# Fitting a nanobody to an acidic face of a DUF6894 protein

How does a binder grip a surface where carboxylates lie beside hydrocarbon? Burying a nonpolar patch is favorable, but stripping water from a neighboring acid costs energy unless a hydrogen bond or salt bridge repays it. The DUF6894 domain-containing protein from Phyllobacterium poses this problem across a site made of helix, strand and loop.

Target sequence: MPLFRFVFDEGEGLDAITPIAFPDHEAAIDAAHKAAKESLIDAVIEGYDPTTWVVRIYNEPGELLKTIFVSDLLRTKTE

Starting nanobody: QVQLQESGGGLVQAGGSLRLSCAASGHISSLRAMGWFRQAPGKEREFVGAIALSVGFTSYADSVKDRFTISRDNAKNTVYLEMNNLKPEDTAVYYCAADKYRSYRFSDEEKYDYWGQGTQVTVSS

This is the structural model for those sequences.
């Protein structure tokens, strides 16, 4: 299975995440969406401001596949 | 109420391997991360590595990167620490820890709500 690299940019205090295998890039993006939702919940509980937080997903050669803005998980589809 | 039970510690020669287990019981559905810390005599407890339980992301301290691997068995609510190429400086009490509120600051000891009693790992030359 191909390897993907995930970078969580939460302002400060990041731990490196080990590259991880998923069947394809859609599965990797789905995992990142789940992780971003969990980070948003943690921010609410802990009192952090997540408006600048992002998760970036890269393939093995280092190409950026997707940027997930954590604040977008709160946005309504009408605006 | 979550209880963590470590097992698998012991004496091993330098260059050897050892696998630690941490079984979680109780209100485990609230857990989001599990990890390992260690404390050598006369030193502060230090981060070893952790796994995010839902997505499987892992992070490791630089001193153990490439030698230690964390895996999980969600059916058994158990996390493993596979330790390879062990060195005398890996001698410590190893503690399992669990966190209900995950951030990607795995090494932040204060985020972990639950702790095991620890298991001794001794690496002889």

Every structure and binding outcome here is a computational estimate, and none has been measured. Residues are numbered sequentially along each chain, without an antibody numbering scheme.

At the start, the binder's CDR2 loop sets Phe57 against the target's nonpolar strand and loop residues, while CDR3 reaches from the target's helix to its Asp15. Each mutant is built from and compared with the baseline, the best design so far. All substitutions are in the binder.

## 1. Positions 101 and 107

Does changing tyrosine 101 to phenylalanine and serine 107 to valine disrupt association with the target? Yes, the prediction is weaker association.

Tyr101 lies against the target's Asp42 and Ile45, whereas Phe101 trades Ile45 for Ala43, Glu46, Tyr48 and Trp53. Val107 keeps the backbone hydrogen bond to the target's Asp15 but has no hydroxyl for the side-chain bond. That loss, and Phe57 leaving the target's Phe6, may outweigh the broader packing.

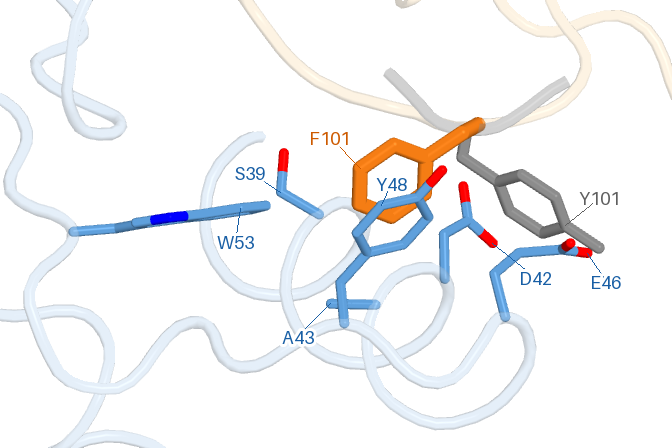
Tyrosine 101 to phenylalanine near the target's Asp42, Tyr48 and Trp53, with the old binder overlaid on the new pose (old side chain gray, new orange, target blue). The close-ups each come from a single predicted structure, whose polar contacts are dashed; the text counts only contacts that most of the models share.

## 2. Positions 101, 103 and 105

Is the mutant with tyrosine 101 to histidine, serine 103 to glycine and arginine 105 to leucine a stronger binder? No, it is predicted to be weaker.

His101 rests on the target's Glu46 instead of Asp42 and Ile45. Position 103 remains marginal, and Leu105 settles on the target's Glu12 and Gly13, which Arg105 only grazes. Removing a positive charge beside this acidic loop may cost more than the packing returns.

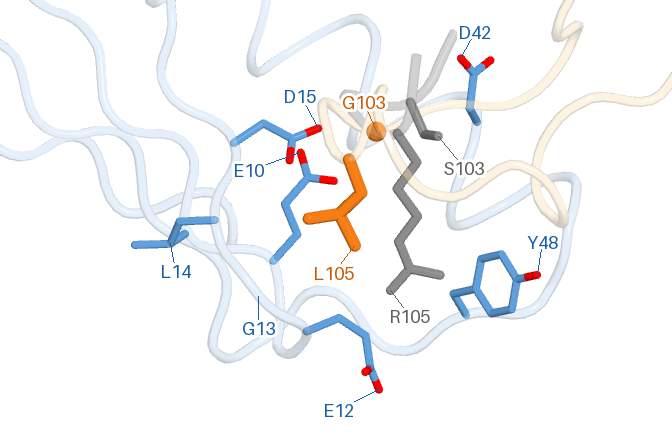
Arginine 105 to leucine and serine 103 to glycine beside the target's Glu10, Glu12, Gly13 and Asp15.

## 3. Positions 54 and 59

Do serine 54 to lysine and serine 59 to lysine improve binding? No, predicted binding is far worse, and no reliable complex emerges.

In the baseline, Ser54 hydrogen bonds to the target's Glu38 and Ser59 to the backbone of its Ala16. Lysine complements an acidic target in charge, but its length may be a poor match for such short-range bonds.

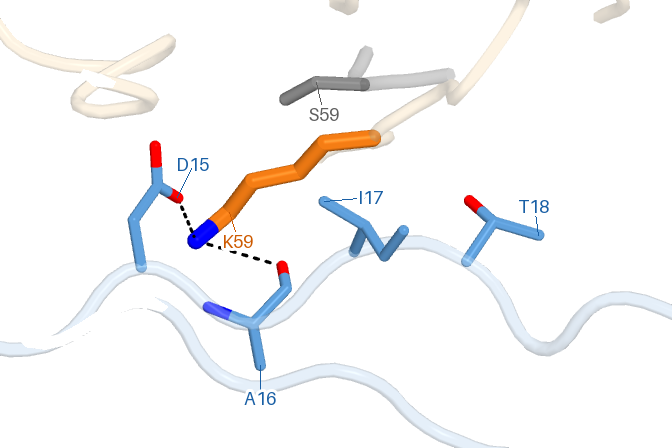
Serine 59 to lysine near the target's Ala16, Ile17 and Thr18.

## 4. Positions 59 and 101

Is it correct that serine 59 to glycine with tyrosine 101 to tryptophan outperforms the baseline? No, the mutant underperforms in the prediction.

Trp101 covers the target's Asp42, Glu46 and Tyr48, and the binder's Arg102 gains a salt bridge to Asp42. Gly59, however, loses the hydrogen bond to the target's Ala16. The missing serine hydroxyl is a plausible cause, though the bulky indole could contribute.

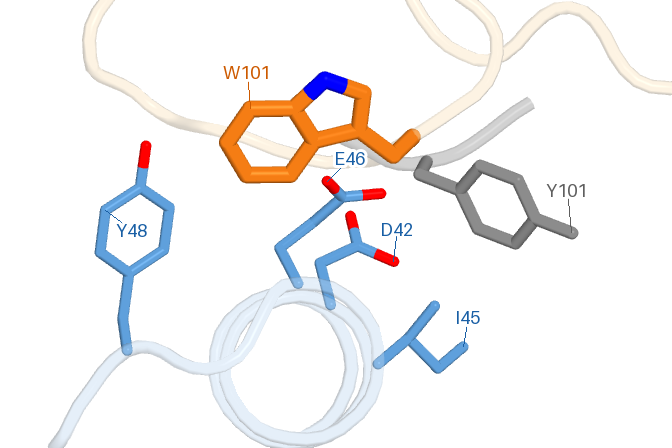
Tyrosine 101 to tryptophan beside the target's Asp42, Ile45, Glu46 and Tyr48.

## 5. Positions 59 and 101

Do serine 59 to glutamate and tyrosine 101 to asparagine disrupt association? Yes, severely according to the model, which cannot place the binder with confidence.

Glutamate cannot donate a hydrogen bond as serine can, and it brings negative charge toward an acidic surface. Asparagine offers little of the surface that Tyr101 lays on the target's Asp42 and Ile45. Either could account for the loss.

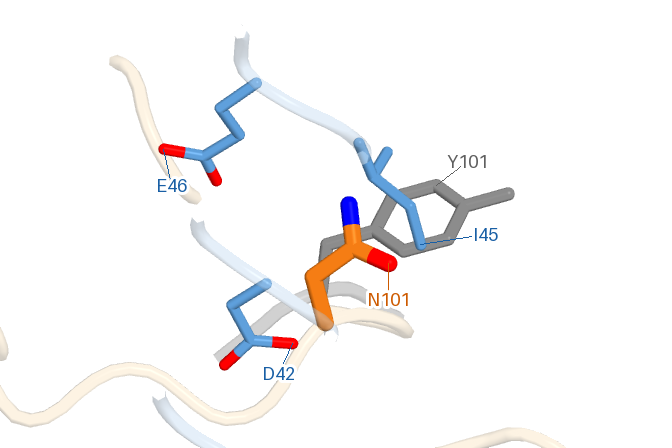
Tyrosine 101 to asparagine near the target's Asp42, Ile45 and Glu46.

## 6. Positions 57 and 102

Do phenylalanine 57 to asparagine and arginine 102 to asparagine make a stronger binder? No, the computed binding is weaker.

Phe57 nestles among the target's Phe6, Phe8, Ile17, Ile20 and Phe22, while Asn57 reaches only Ile20 and Phe22. Asn102 gives up the salt bridge to the target's Glu38. The binder shifts, forming new hydrogen bonds but losing the backbone pairing between its Thr58 and the target's Thr18. A small amide seems ill suited to this greasy patch.

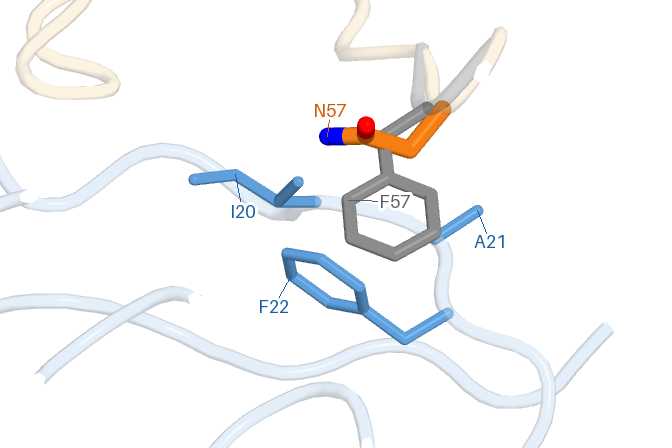
Phenylalanine 57 to asparagine by the target's Ile20, Ala21 and Phe22, with the old binder overlaid on the new pose.

## 7. Positions 57 and 106

Is binding better with phenylalanine 57 to isoleucine and phenylalanine 106 to leucine? No, it is predicted to be much worse, with no dependable binding geometry.

Both substitutions stay hydrophobic but remove a flat ring, one from the target's Phe6 and Phe8 patch and one from beside its Asp15. Shape therefore seems to matter at one or both positions.

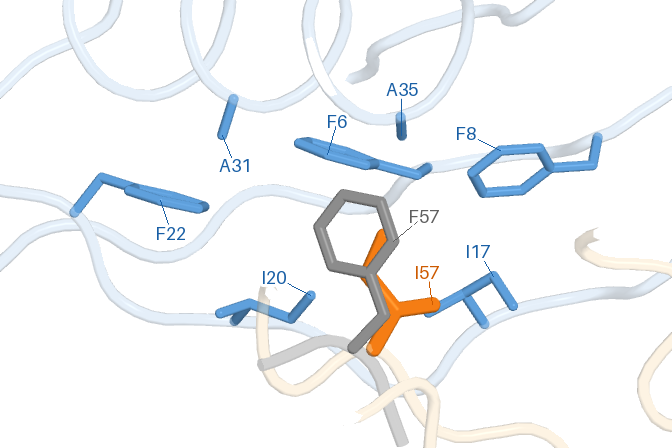
Phenylalanine 57 to isoleucine among the target's Phe6, Phe8, Ile17, Ile20 and Phe22.

## 8. Positions 32 and 57

Can we say that arginine 32 to valine with phenylalanine 57 to valine beats the baseline? No, it falls far short computationally, and its placement is uncertain.

Arg32, in CDR1, only brushes the target's Glu38, though its charge may help at a distance. Valine at 57 is probably too short to span the patch that phenylalanine covers. Position 57 is the common thread with the previous two mutants, but it never changes alone.

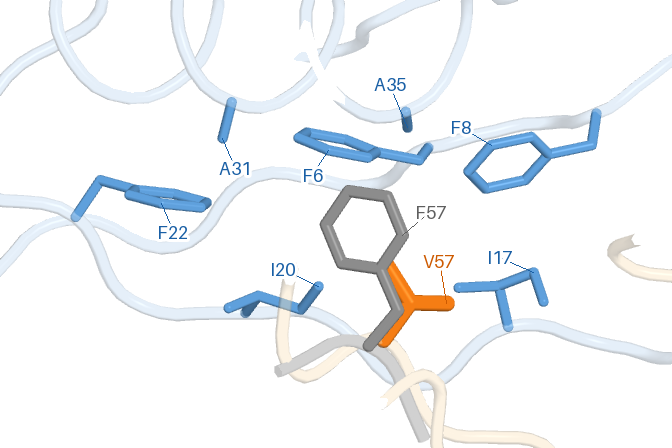
Phenylalanine 57 to valine facing the target's Phe6, Phe8, Ile17 and Ile20.

## 9. Positions 101 and 102

Do tyrosine 101 to methionine and arginine 102 to leucine disrupt association? No, they are predicted to promote it, and this mutant becomes the baseline.

Met101 leaves the target's Ile45 and lies along Asp42, Ala43, Glu46 and Tyr48. Leu102 forfeits the salt bridge to the target's Glu38 but still packs there, and its backbone now hydrogen bonds to Ser39 and Asp42. The binder's Ser103 and Tyr104 also gain hydrogen bonds to the target's Glu10. Together the substitutions appear to seat CDR3 more snugly, which may be worth more than the ion pair.

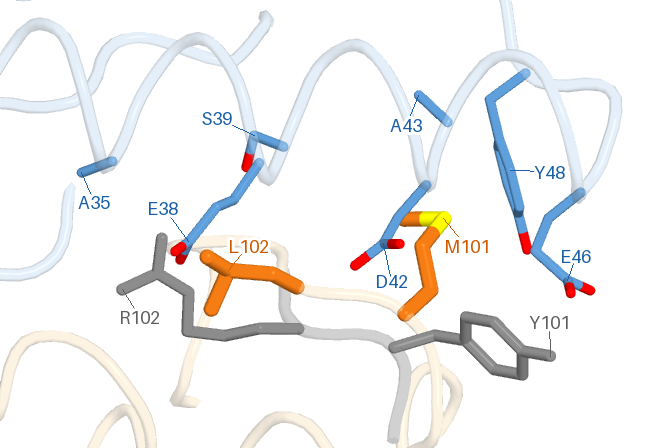
Tyrosine 101 to methionine and arginine 102 to leucine along the target's Glu38, Ser39, Asp42, Glu46 and Tyr48.

## 10. Positions 32, 55 and 104

Is the mutant carrying arginine 32 to lysine, valine 55 to tryptophan and tyrosine 104 to phenylalanine a stronger binder? Yes, it is modelled as stronger, and all three carry forward.

In the baseline, Arg32 pairs with the target's Asp42, whereas Lys32 bridges Glu38 as well. Val55 contacts the target's Ala35; Trp55 adds Ala31 and Lys34 and hydrogen bonds to Glu38, which the binder's Ser54 releases. Small alanines on a helix plausibly leave room for a broad ring. Phe104 stays on the target's Phe8 and exchanges Ala35 for Glu10 and Ile17. The individual contributions cannot be separated.

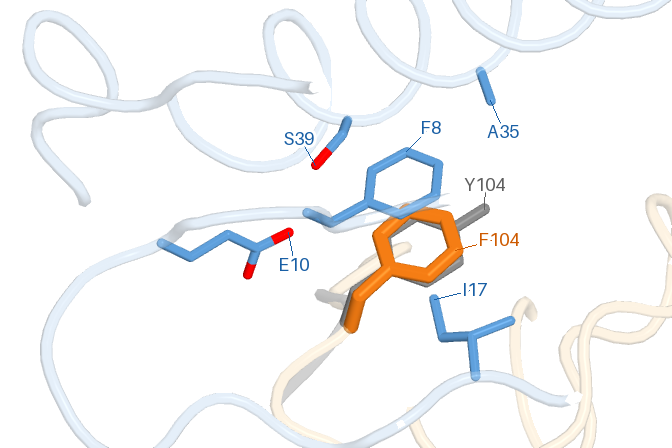
Tyrosine 104 to phenylalanine near the target's Phe8, Glu10, Ile17 and Ala35.

## 11. Positions 32, 102 and 106

Do lysine 32 to valine, leucine 102 to arginine and phenylalanine 106 to valine help binding? No, predicted binding drops sharply, leaving no trustworthy pose.

Valine cannot reproduce the Lys32 salt bridges to the target's Glu38 and Asp42. Arginine may fit poorly where Leu102 now rests on the target's Ala35, Glu38 and Ser39, and a branched valine could disturb the backbone bond from position 106 to its Asp15.

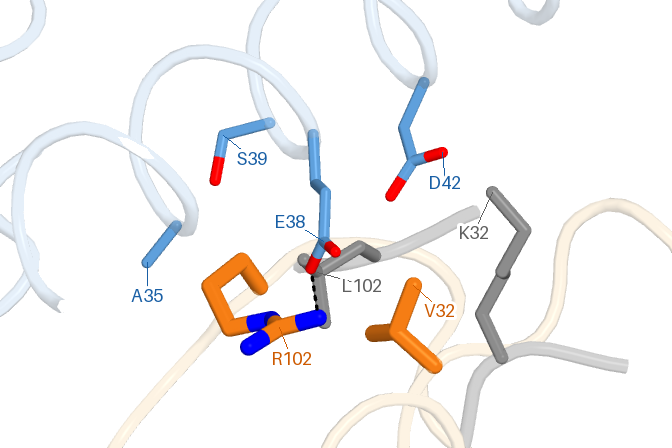
Leucine 102 to arginine and lysine 32 to valine near the target's Ala35, Glu38, Ser39 and Asp42.

## 12. Positions 32 and 58

Is it true that lysine 32 to arginine with threonine 58 to serine outperforms the baseline? No, it is expected to bind less well.

Arg32 preserves the salt bridges to the target's Glu38 and Asp42. Ser58 keeps its backbone pairing and side-chain bond with the target's Thr18 but loses a further backbone hydrogen bond, and the binder's Trp55 slips off the target's Ala31. Threonine's branch may help steady CDR2, although the arginine could also be responsible.

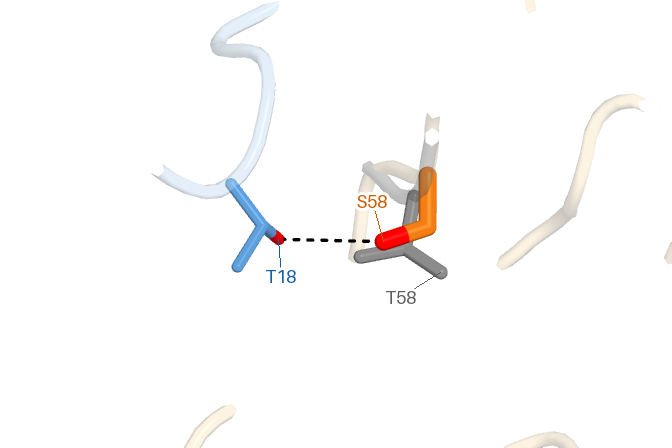
Threonine 58 to serine opposite the target's Thr18.

## 13. Positions 33 and 54

Do alanine 33 to valine and serine 54 to arginine disrupt association? No, the prediction improves, making this the new baseline.

Position 33 has no lasting target contact before or after, and Arg54, like Ser54, only skims the target's Glu38. Their own contacts do not explain the gain. Elsewhere, the binder's Lys32 now packs against Glu38 and its Arg105 bonds to the backbone of the target's Glu12, suggesting an indirect effect.

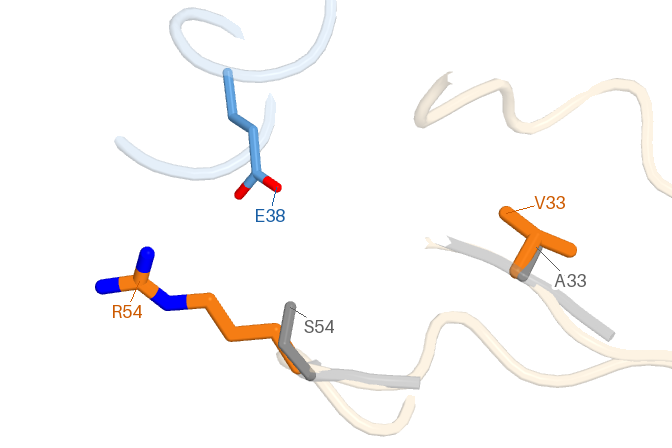
Serine 54 to arginine and alanine 33 to valine, shown with the target's Glu38.

## 14. Positions 100, 105 and 107

Do lysine 100 to arginine, arginine 105 to threonine and serine 107 to alanine yield a stronger binder? No, a much weaker one is predicted.

Arg105 lies on the target's Glu10 and bonds to the Glu12 backbone, whereas Thr105 merely grazes Thr18. Ala107 loses the hydrogen bonds to the target's Asp15, and Arg100 lacks even the faint contact of Lys100 with its Asp42 and Glu46. This stretch of CDR3 appears to let go of the acidic loop.

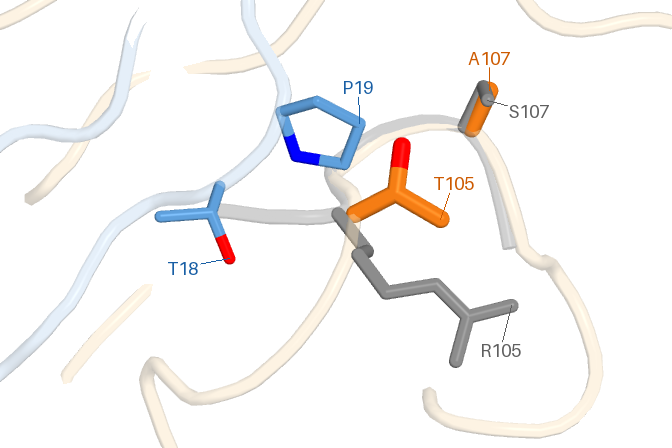
Arginine 105 to threonine and serine 107 to alanine with the target's Thr18 and Pro19, the old binder overlaid on the new pose.

## 15. Positions 105 and 111

Does binding rise with arginine 105 to threonine and lysine 111 to arginine? No, it falls steeply in the model, and the complex is poorly defined.

Lys111 has only a glancing contact with the target's Tyr48, and arginine retains its charge. Suspicion falls more on losing the reach and charge of Arg105 at the target's Glu10 and Glu12.

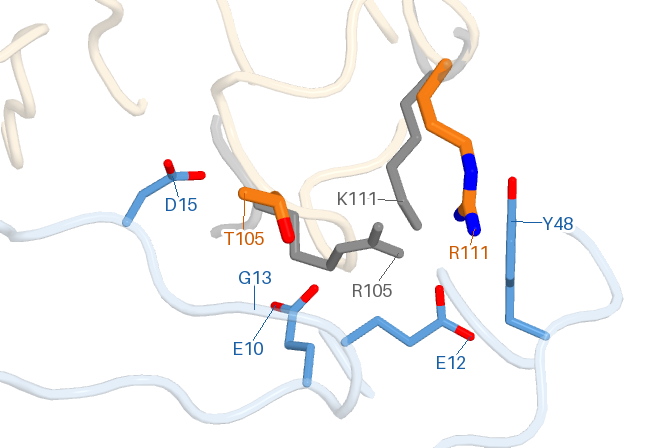
Arginine 105 to threonine and lysine 111 to arginine, overlaid on the baseline pose near the target's Glu10, Glu12 and Tyr48.

## 16. Positions 100, 105 and 108

Is it correct that lysine 100 to arginine, arginine 105 to threonine and aspartate 108 to asparagine together outperform the baseline? No, predicted performance is on par, so the baseline stays.

Here Thr105 hydrogen bonds to the target's Glu10 and packs on Glu12. Asn108 bonds to Glu12, whereas Asp108 makes no stable contact. The binder's Arg100 forms a salt bridge with the target's Glu46, and its Lys111 with Glu10 and Glu12. This network seems to stand in for Arg105.

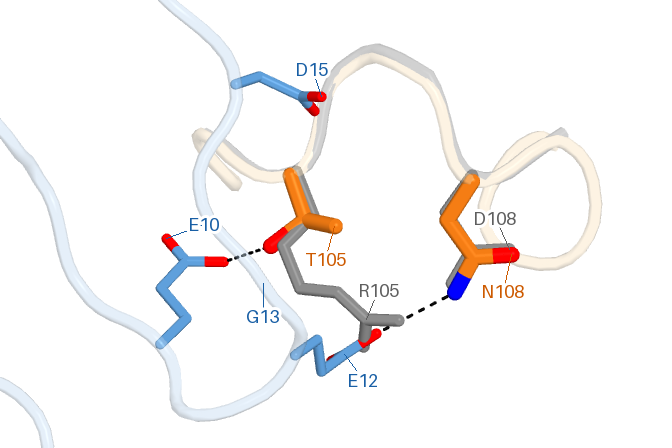
Arginine 105 to threonine and aspartate 108 to asparagine beside the target's Glu10, Glu12, Gly13 and Asp15.

## 17. Positions 100 and 105

Do lysine 100 to arginine and arginine 105 to threonine disrupt association? Yes, the predicted loss is large, with no credible pose.

This mutant differs from the previous one only in keeping Asp108, so asparagine there accounts for the rescue in this background. Without Arg105, the binder's Asp108 may be repelled by the target's Glu10 and Glu12, a conflict that a neutral amide would remove.

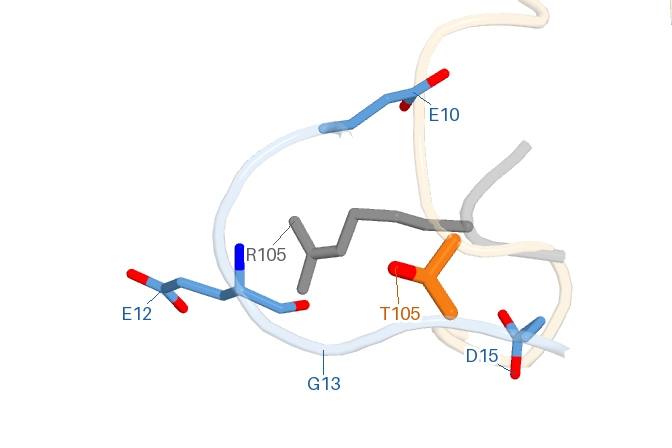
Arginine 105 to threonine, overlaid on the baseline pose beside the target's Glu10, Glu12, Gly13 and Asp15.

## What the target asks of a binder

The best design is mutant 13, which has a confidently modelled interface and is predicted to bind far better than the start. It carries the substitutions to Lys32, Val33, Arg54, Trp55, Met101, Leu102 and Phe104.

Final sequence: QVQLQESGGGLVQAGGSLRLSCAASGHISSLKVMGWFRQAPGKEREFVGAIALRWGFTSYADSVKDRFTISRDNAKNTVYLEMNNLKPEDTAVYYCAADKMLSFRFSDEEKYDYWGQGTQVTVSS

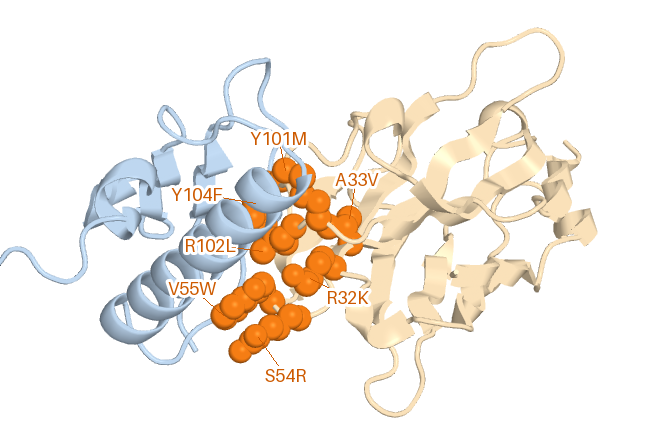
The final complex, with the target pale blue, the binder pale orange and side chains that differ from the start as orange spheres.

Because substitutions come in groups, most preferences are inferences. In CDR2, the predictions favor phenylalanine at 57 for the target's Phe6, Phe8, Ile17 and Ile20, with Thr58 and Ser59 hydrogen bonding to its Thr18 and Ala16.

Along the target's helix, they favor a broad ring at binder position 55, flexible methionine at 101 and leucine at 102, with Lys32 pairing with the target's Glu38 and Asp42. At the acidic loop, they favor small hydroxyls at 103 and 107 for the target's Glu10 and Asp15, phenylalanines at 104 and 106 over its Phe8 and Ile17, and arginine at 105.

The predictions argue against shrinking Phe57 or Phe106, replacing Ser59 with glycine or a long charged residue, removing the positive charge at 32, and giving up Arg105 while Asp108 remains.